The target was a Rap1a/Tai family immunity protein from Pseudomonas.

Target sequence: MKKIKWAVAAALLMSGQAWSATGNDLISWVPSYERDAMTWESGMLLGYVSGASNMLNGVVFCAPKATNGQNTAIVIKFLKNNPERWGEDATSLVYDALTNSYPKCKKA

Starting nanobody, numbered sequentially along the chain: QVQLQESGGGLVQAGGSLRLSCAASGNLEYVAAMGWYRQAPGKERELVAGIYANGRLIYADSVKGRFTISRDNAKNTVYLQMNSLKPEDTAVYYCAVLRLRVGRKVTFDNYWGQGTQVTVSS

In silico complex, binder last:
């Protein structure tokens, strides 16, 4: 494939359009990401978590040193520990995973 | 619930500069990002530049090195300094605000200004 598919997911989050992805979609992308495969699925997971975390960091949690890889790892761990929640909205799961892991912003 | 007031557009010769301003008012809780999009005739609206609440900046490849986004937090105002303007920069420029809303679901709400015309002549 000659297309760069990963940028599409990040661009959609930047445009502010809400995705209707669920935890089932997120977890389905994890195997490719964990194998460090350059696939559409790997790009979707990284792009989704990175896009969401950029919009949450400095708003609801404050982690100035957090990296996109670290945030993705936190989300993966959260999903694997909470399989009963995979039917829930993906943005809400990412929100919970990251806000449970990082300190709240002071005087936000 | 968010009102956006744009200013600074106009007609300018190629190579010239303009500075756009956008003042935000209303309910500004949980603003996750502010920025600028543009739409040229017959084209889709595209991101030009954005600034996240954490200060991280993002630019379209076509404007990197020529445009600078900045924010005055005290005035809730975002600016776009546009240098080295080209005819292909001609478009309606829209200010945008992205708010986080936390309820039963977590969503991101977009708010748009009415747009300001930028025209770059040869």
């Amino acid at each position: 494939m000659k297309k760069i598919k990963w940028a599409v997911a990040a661009a959609l989050l930047m445009s502010g359009q809400a995705w209707s992805a669920t935890g089932n979609d997120l977890i389905s992308w994890v195997p490719s990401y964990e194998r460090d495969a350059m696939t559409w699925e790997s790009g979707m997971l990284l792009g989704y978590v990175s896009g969401a975390s950029n919009m949450l960091n400095g708003v609801v949690f404050c982690a100035p040193k957090a990296t996109n890889g670290q945030n993705t790892a936190i989300v993966i761990k959260f999903l694997k520990n909470n399989p009963e929640r995979w039917g829930e909205d993906a943005t809400s799961l990412v929100y919970d995973a990251l806000t449970n892991s990082y300190p709240k912003c002071k005087k936000a | 619930q968010v009102q956006l007031q744009e200013s600074g557009g106009g007609l300018v010769q190629a190579g010239g500069s303009l500075r756009l301003s956008c003042a935000a008012s209303g309910n500004l809780e949980y603003v996750a990002a502010m920025g600028w999009y543009r739409q040229a005739p017959g084209k889709e609206r595209e991101l030009v530049a954005g600034i996240y609440a954490n200060g991280r900046l993002i630019y379209a490849d076509s404007v990197k090195g020529r445009f600078t986004i900045s924010r005055d937090n005290a005035k809730n105002t975002v600016y776009l300094q546009m240098n080295s303007l080209k005819p292909e920069d001609t478009a309606v420029y829209y200010c945008a605000v992205l708010r986080l809303r936390v309820g039963r679901k977590v969503t991101f709400d977009n708010y748009w200004g009415q747009g300001t015309q930028v025209t770059v002549s040869s």

All structures and binding effects described here were predicted by a computational model, and none was measured.

## Mutant 1: positions 54 and 98

The nanobody received arginine in place of Asn54 in CDR2 and histidine in place of Leu98 in CDR3. Its Asn54 had only grazed target Asn54, Asn57 and Gly58, while Leu98 had rested against target Met55. The mutant outperformed the starting design in silico and became the parent.

Arg54 lay against target Asn57, and His98 reached Met14 as well as Met55. Elsewhere, binder Ala33 met target Met55, binder Leu47 met target Ala11, and binder Asp61 formed a salt bridge with target Lys5. The broader interface may explain the gain, although neither edit could be credited alone.

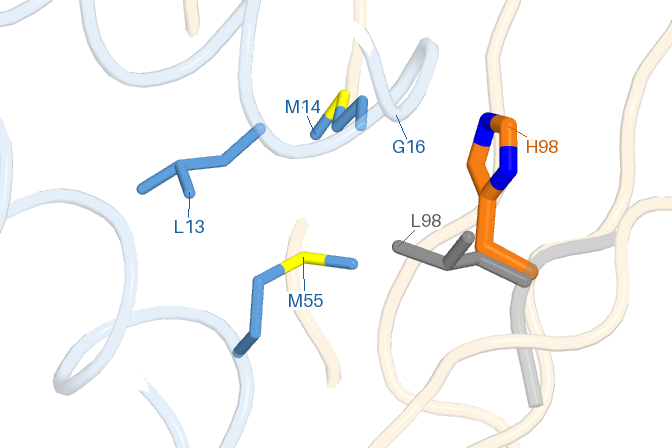
Histidine (orange) in place of Leu98 (gray), with target Leu13, Met14, Gly16 and Met55 in blue. Each close-up shows one of several predicted models, with close polar atoms joined by dashes; the discussion ignores those that don't recur across predictions.

## Mutant 2: positions 54 and 58

Both edits fell in CDR2: leucine in place of Arg54, which had touched target Asn57, and glutamine in place of Ile58, which had touched target Ala7 and Met14. Predicted affinity increased, and both edits were carried forward.

Leu54 fitted against Asn57, Gly58 and Pro64 of the target, whereas Gln58 only brushed Ala10. A compact hydrophobic side chain plausibly suited the exposed glycine backbone and proline ring well enough to offset the contacts given up by Ile58.

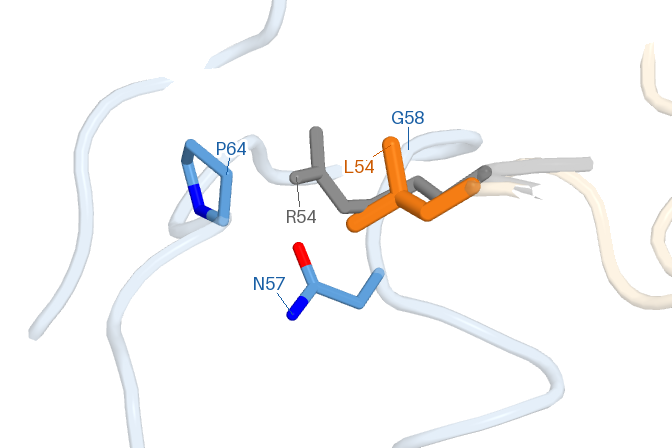
Leucine in place of Arg54, with target Asn57, Gly58 and Pro64.

## Mutant 3: positions 33 and 100

Isoleucine was introduced in place of Ala33 in CDR1, and aspartate in place of Leu100 in CDR3. Ala33 had adjoined target Met55, and Leu100 had sat against target Leu56, Val59 and Val60. By the score, this mutant was far inferior to the parent.

The model could not place it reliably on the target. Burying a carboxylate among aliphatic side chains would be costly, and the larger Ile33 may also have crowded Met55.

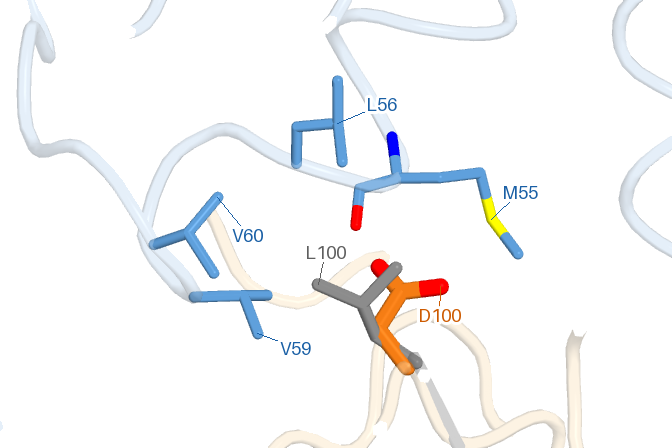
Aspartate in place of Leu100, overlaid on the parent's pose, with target Met55, Leu56, Val59 and Val60.

## Mutant 4: positions 98 and 100

CDR3 received tryptophan in place of His98 and phenylalanine in place of Leu100. His98 had contacted target Met14 and Met55, and Leu100 the patch of Leu56, Val59 and Val60. Predicted affinity decreased sharply.

Trp98 retained the methionine contacts and added Gly16. Phe100 kept Leu56 and Val60 but exchanged Val59 for Tyr95. These contacts did not explain so large a loss, though the bulkier rings may have fitted less well.

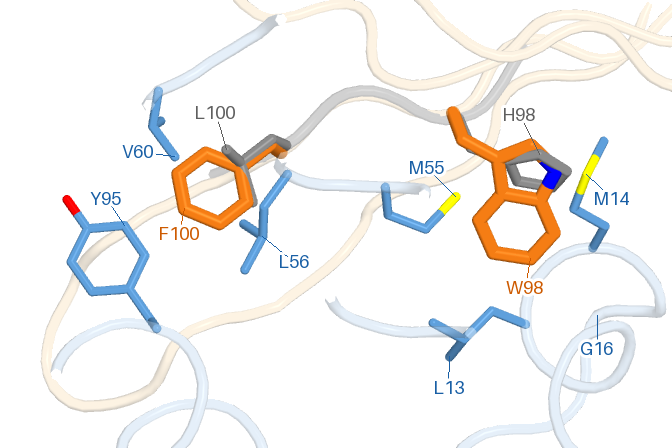
Tryptophan in place of His98 and phenylalanine in place of Leu100, with target residues including Met14, Met55, Leu56, Val60 and Tyr95.

## Mutant 5: positions 100 and 108

Threonine was put in place of both Leu100 and Phe108 in CDR3. The leucine had covered target Leu56, Val59 and Val60, and the phenylalanine had leaned on target Met55. The mutant underperformed the parent by a wide margin in silico.

No dependable binding mode emerged. Threonine is smaller and more polar than either original residue, so the edits probably stripped away hydrophobic cover from neighboring parts of the site.

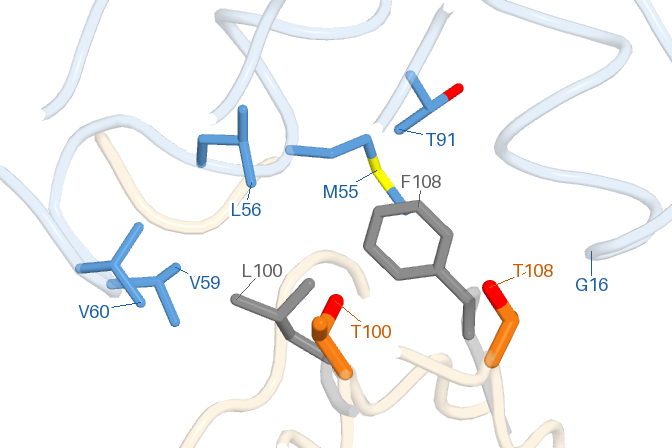
Threonine in place of Leu100 and Phe108, overlaid on the parent's pose, with target residues including Met55, Leu56, Val59 and Val60.

## Mutant 6: positions 54 and 108

This mutant carried phenylalanine in place of Leu54, the binder's contact with target Asn57, Gly58 and Pro64, and arginine in place of Phe108, a partner of target Met55. It proved far inferior by the score.

Its position on the target was uncertain. Arginine would put a charge beside a nonpolar methionine, and a rigid ring at position 54 may have been hard to accommodate.

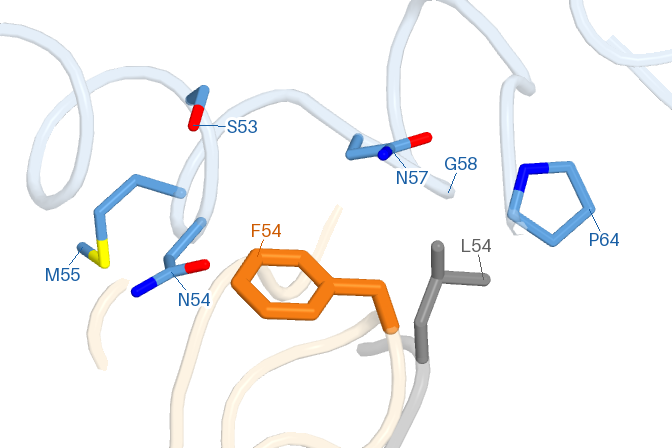
Phenylalanine in place of Leu54, overlaid on the parent's pose, with target residues including Asn57, Gly58 and Pro64.

## Mutant 7: positions 102 and 108

The CDR3 edits were tyrosine in place of Val102 and isoleucine in place of Phe108. The old residues had touched target Tyr95 and Met55, respectively. A large decrease in predicted affinity followed.

Tyr102 contacted Val60 instead of Tyr95, and Ile108 touched Gly16 and Met55. Binder Lys105 gained a salt bridge with target Asp89. However, binder Leu100 lost Val60, and binder Val106 lost both its side-chain contact and its backbone hydrogen bond with target Ser92. The edits appeared to unseat CDR3, at a cost the salt bridge did not repay.

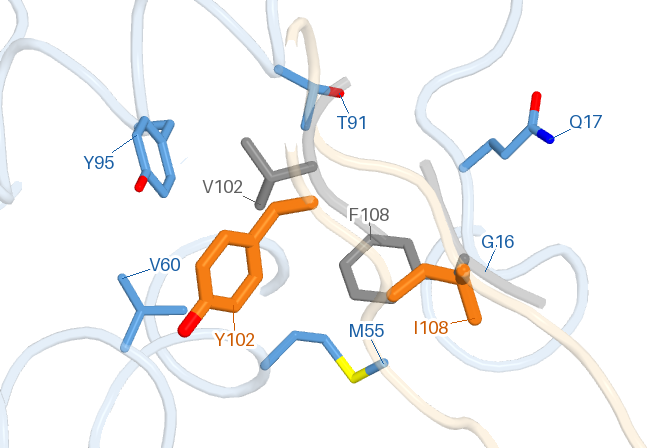
Tyrosine in place of Val102 and isoleucine in place of Phe108, with target residues including Gly16, Met55, Val60 and Tyr95.

## Mutant 8: positions 30 and 102

Tryptophan was placed at two binder sites: in place of Tyr30 in CDR1, which had touched target Val59, and in place of Val102, which had touched target Tyr95. In silico, the mutant greatly underperformed the parent.

The model found no convincing complex. As with tyrosine, a large ring at position 102 may have disturbed CDR3, although Trp30 could equally have been responsible.

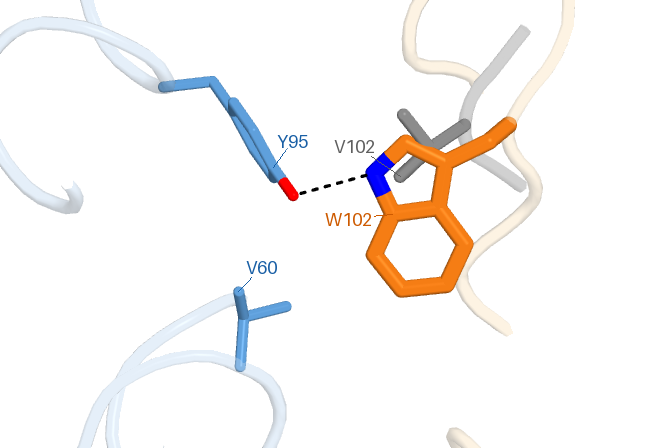
Tryptophan in place of Val102, with target Val60 and Tyr95.

## Mutant 9: positions 54 and 106

Phenylalanine in place of Leu54 was paired here with threonine in place of Val106 in CDR3. Leu54 had lain along target Asn57, Gly58 and Pro64. Val106 had nestled against target Thr91, Ser92 and Tyr95, with a backbone hydrogen bond to Ser92. Predicted affinity fell steeply.

No trustworthy pose was obtained. Threonine resembles valine in shape, but its hydroxyl may have been unfavorable at a closely packed site. Phe54, shared with mutant 6, was also a possible cause.

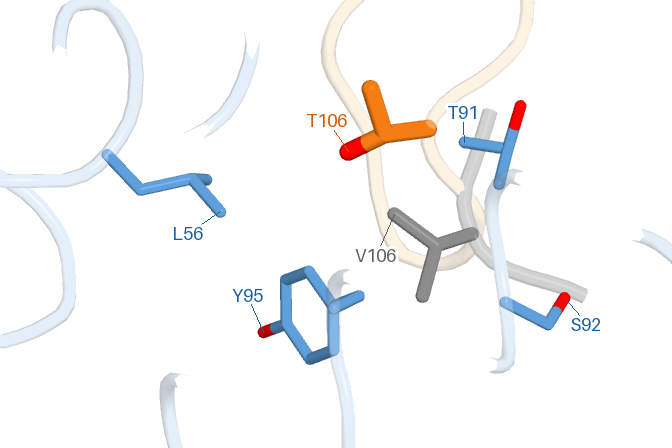
Threonine in place of Val106, with target Leu56, Thr91, Ser92 and Tyr95.

## Mutant 10: positions 30 and 50

The edits were asparagine in place of Tyr30, which had contacted target Val59, and proline in place of Gly50 in CDR2, which had made no consistent target contact. This mutant was superior by the score and replaced the parent.

Asn30 still touched Val59, and Pro50 engaged target Trp6 and Leu13. Binder Leu47 and Gln58 also reached Trp6, and binder Arg45 reached Met14. In exchange, binder Ala33 and His98 left Met55, and binder Tyr37 lost its hydrogen bond to the Met14 backbone. The proline ring probably offered the target's N-terminal helix a nonpolar surface that glycine lacked, though its effect was not isolated.

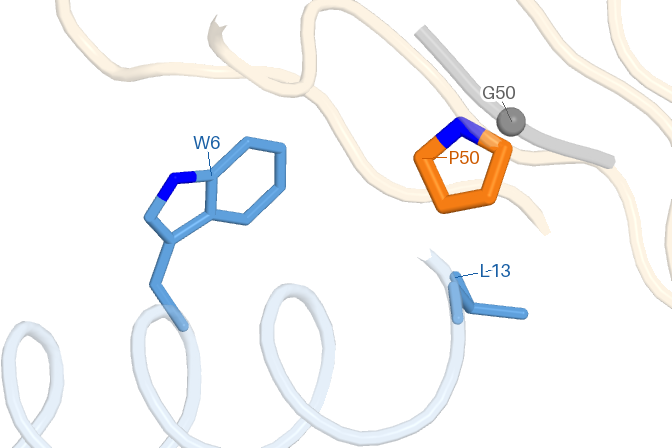
Proline in place of Gly50, with target Trp6 and Leu13.

## Mutant 11: positions 52 and 54

CDR2 received isoleucine in place of Tyr52 and arginine in place of Leu54. Tyr52 had lain against target Asn54 and Met55, and Leu54 against Asn57, Gly58 and Pro64. The mutant was markedly inferior to the new parent by the score.

It could not be docked with confidence. Because arginine at position 54 had been tolerated in mutant 1, loss of the broad tyrosine ring was the likelier cause, although the surrounding sequence had since changed.

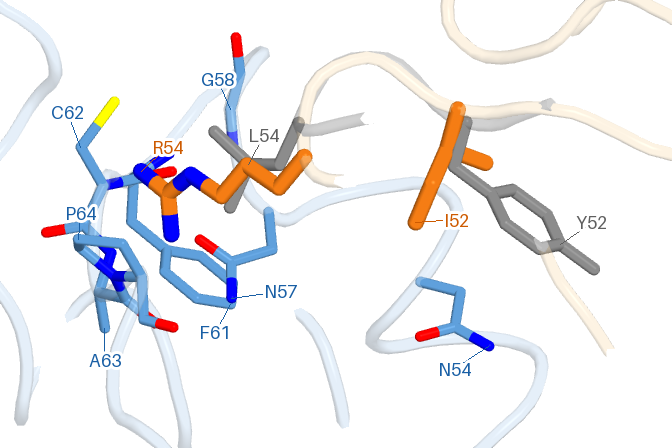
Isoleucine in place of Tyr52 and arginine in place of Leu54, overlaid on the parent's pose, with target residues including Asn54, Asn57, Gly58 and Pro64.

## Mutant 12: positions 33 and 100

Glycine went in place of Ala33, which now only skimmed target Leu13, and serine in place of Leu100, which still covered target Leu56, Val59 and Val60. Predicted affinity decreased substantially.

Gly33 had no stable contact, and Ser100 came only marginally close to Met55, Leu56 and Val59. Contacts with the N-terminal helix also rearranged: binder Pro50 and Tyr52 gained Met14 as Arg45 lost it, and binder Leu47 traded Trp6 and Leu13 for Ala11. Serine was probably too small and polar for the aliphatic patch.

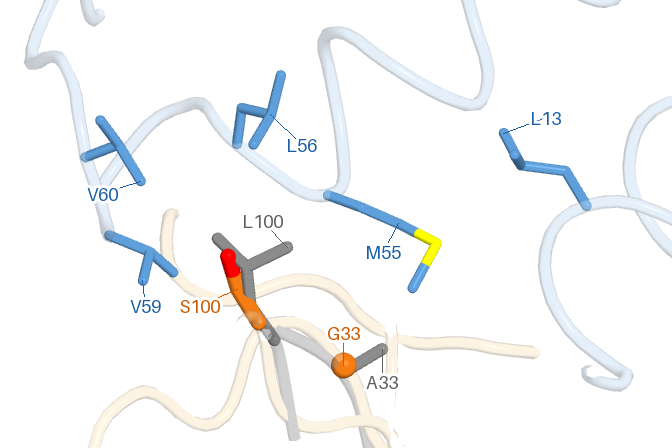
Serine in place of Leu100 and glycine in place of Ala33, with target Leu13, Met55, Leu56, Val59 and Val60.

## Mutant 13: positions 59 and 102

This mutant had leucine in place of Tyr59 in CDR2 and threonine in place of Val102. Tyr59 had been in slight contact with target Trp6, while Val102 had rested on target Tyr95. It underperformed badly in silico.

The modelled complex was unreliable. Taken with the aromatic variants, the result suggested that position 102 preferred a side chain both small and nonpolar, but Leu59 may also have altered CDR2.

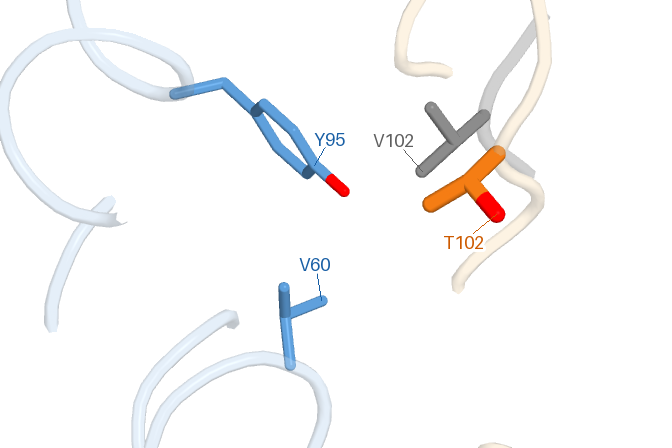
Threonine in place of Val102, with target Val60 and Tyr95.

## Mutant 14: positions 50 and 54

Methionine was introduced in place of both Pro50 and Leu54. The proline had touched target Trp6 and Leu13, and the leucine Asn57, Gly58 and Pro64. The mutant was much inferior by the score.

The nanobody shifted on the target. Met50 made no lasting contact, and Met54 touched Asn57, Cys62 and Pro64. Binder His98 gained Met14, but framework Tyr37 and Arg45 lost it, and Leu47 lost Trp6. A long, flexible side chain apparently could not reproduce proline's fit against the helix, though Met54 may have contributed to the shift.

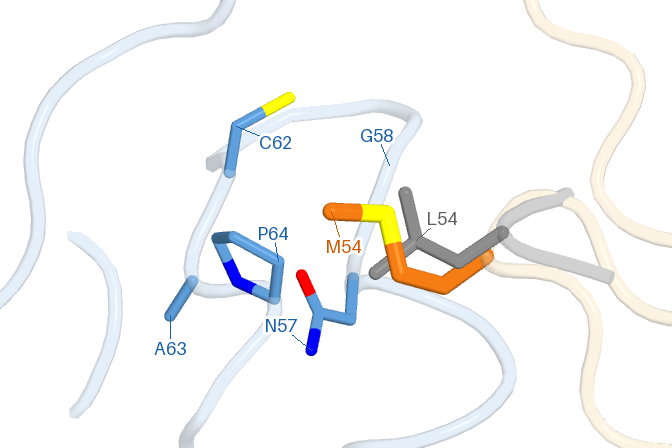
Methionine in place of Leu54, with target Asn57, Gly58, Cys62, Ala63 and Pro64.

## Mutant 15: positions 106 and 110

CDR3 carried leucine in place of Val106 and threonine in place of Asn110. Val106 had contacted target Thr91, Ser92 and Tyr95, and Asn110 had hydrogen-bonded to the backbone of target Leu13 and Met14. Predicted affinity dropped by a large margin.

The pose moved, and Leu106 touched target Ala52, Leu56 and Thr91, without the backbone bond to Ser92. Thr110 merely grazed Met14. Binder Leu47 and His98 took over Met14 from Tyr37 and Arg45, and binder Gly103 gained a backbone hydrogen bond to target Tyr95. Leucine was probably too long for the valine site, and threonine too short to replace the asparagine amide.

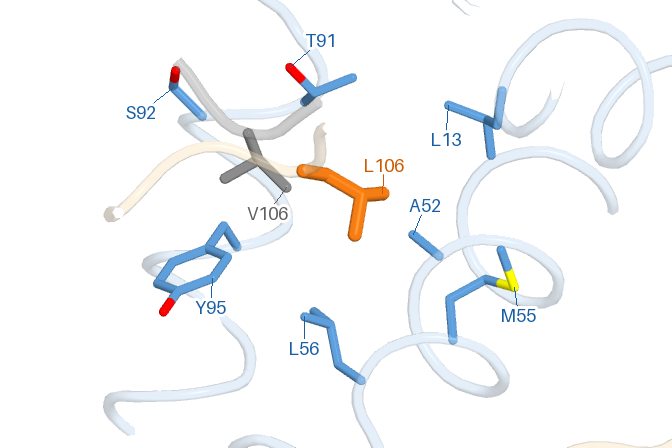
Leucine in place of Val106, with target residues including Ala52, Leu56, Thr91, Ser92 and Tyr95.

## Mutant 16: positions 53 and 104

The edits were arginine in place of Ala53 in CDR2 and tyrosine in place of Arg104 in CDR3. Ala53 had touched target Gly58, and Arg104 had only brushed target Ser92. Predicted affinity was essentially unchanged, and the parent was retained.

Arg53 contacted Gly58 and Val59, while Tyr104 had no steady partner. Both positions probably lay at the rim of the interface, where large side chains could point toward solvent.

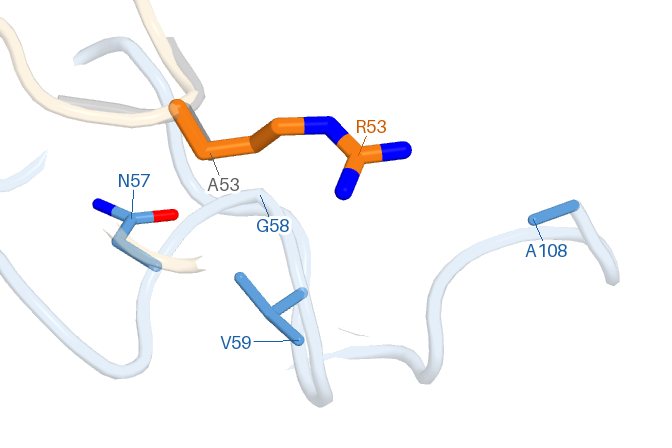
Arginine in place of Ala53, with target Asn57, Gly58, Val59 and Ala108.

## Final design

Mutant 10 was the best overall, carrying Asn30, Pro50, Leu54, Gln58 and His98. It far outperformed the starting design in silico, and its interface was modelled with confidence.

Final sequence: QVQLQESGGGLVQAGGSLRLSCAASGNLENVAAMGWYRQAPGKERELVAPIYALGRLQYADSVKGRFTISRDNAKNTVYLQMNSLKPEDTAVYYCAVHRLRVGRKVTFDNYWGQGTQVTVSS

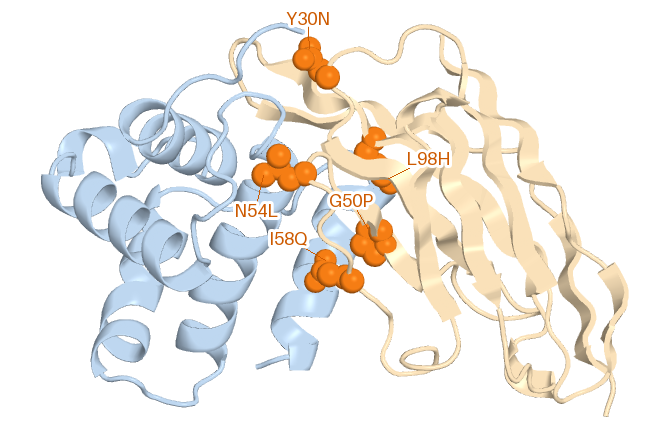
The final complex, with the target in pale blue, the binder in pale orange and the side chains that differ from the start as orange spheres.

## Preferences of the target

The predictions favored closely fitted nonpolar side chains in CDR3: Leu100 on target Leu56, Val59 and Val60, Val102 on Tyr95, Val106 against Thr91, Ser92 and Tyr95, and aromatic Phe108 on Met55. In CDR2, they favored aromatic Tyr52 against target Asn54 and Met55, and Leu54 against the loop at Asn57, Gly58 and Pro64.

Along the target's N-terminal helix, the favored arrangement put compact Pro50 and framework Leu47 against Trp6 and Leu13, while the polar side chains of His98 and Asn110 hydrogen-bonded to the target backbone. Binder positions 53 and 104 appeared permissive.

The predictions disfavored polar or charged residues at binder positions 100, 102, 106 and 108, larger side chains at 100, 102 and 106, and phenylalanine at 54. Hydrophobicity alone did not suffice, and new contacts did not make up for a displaced CDR3 or a shifted pose. Because every mutant combined two edits, these preferences for individual positions remained inferences.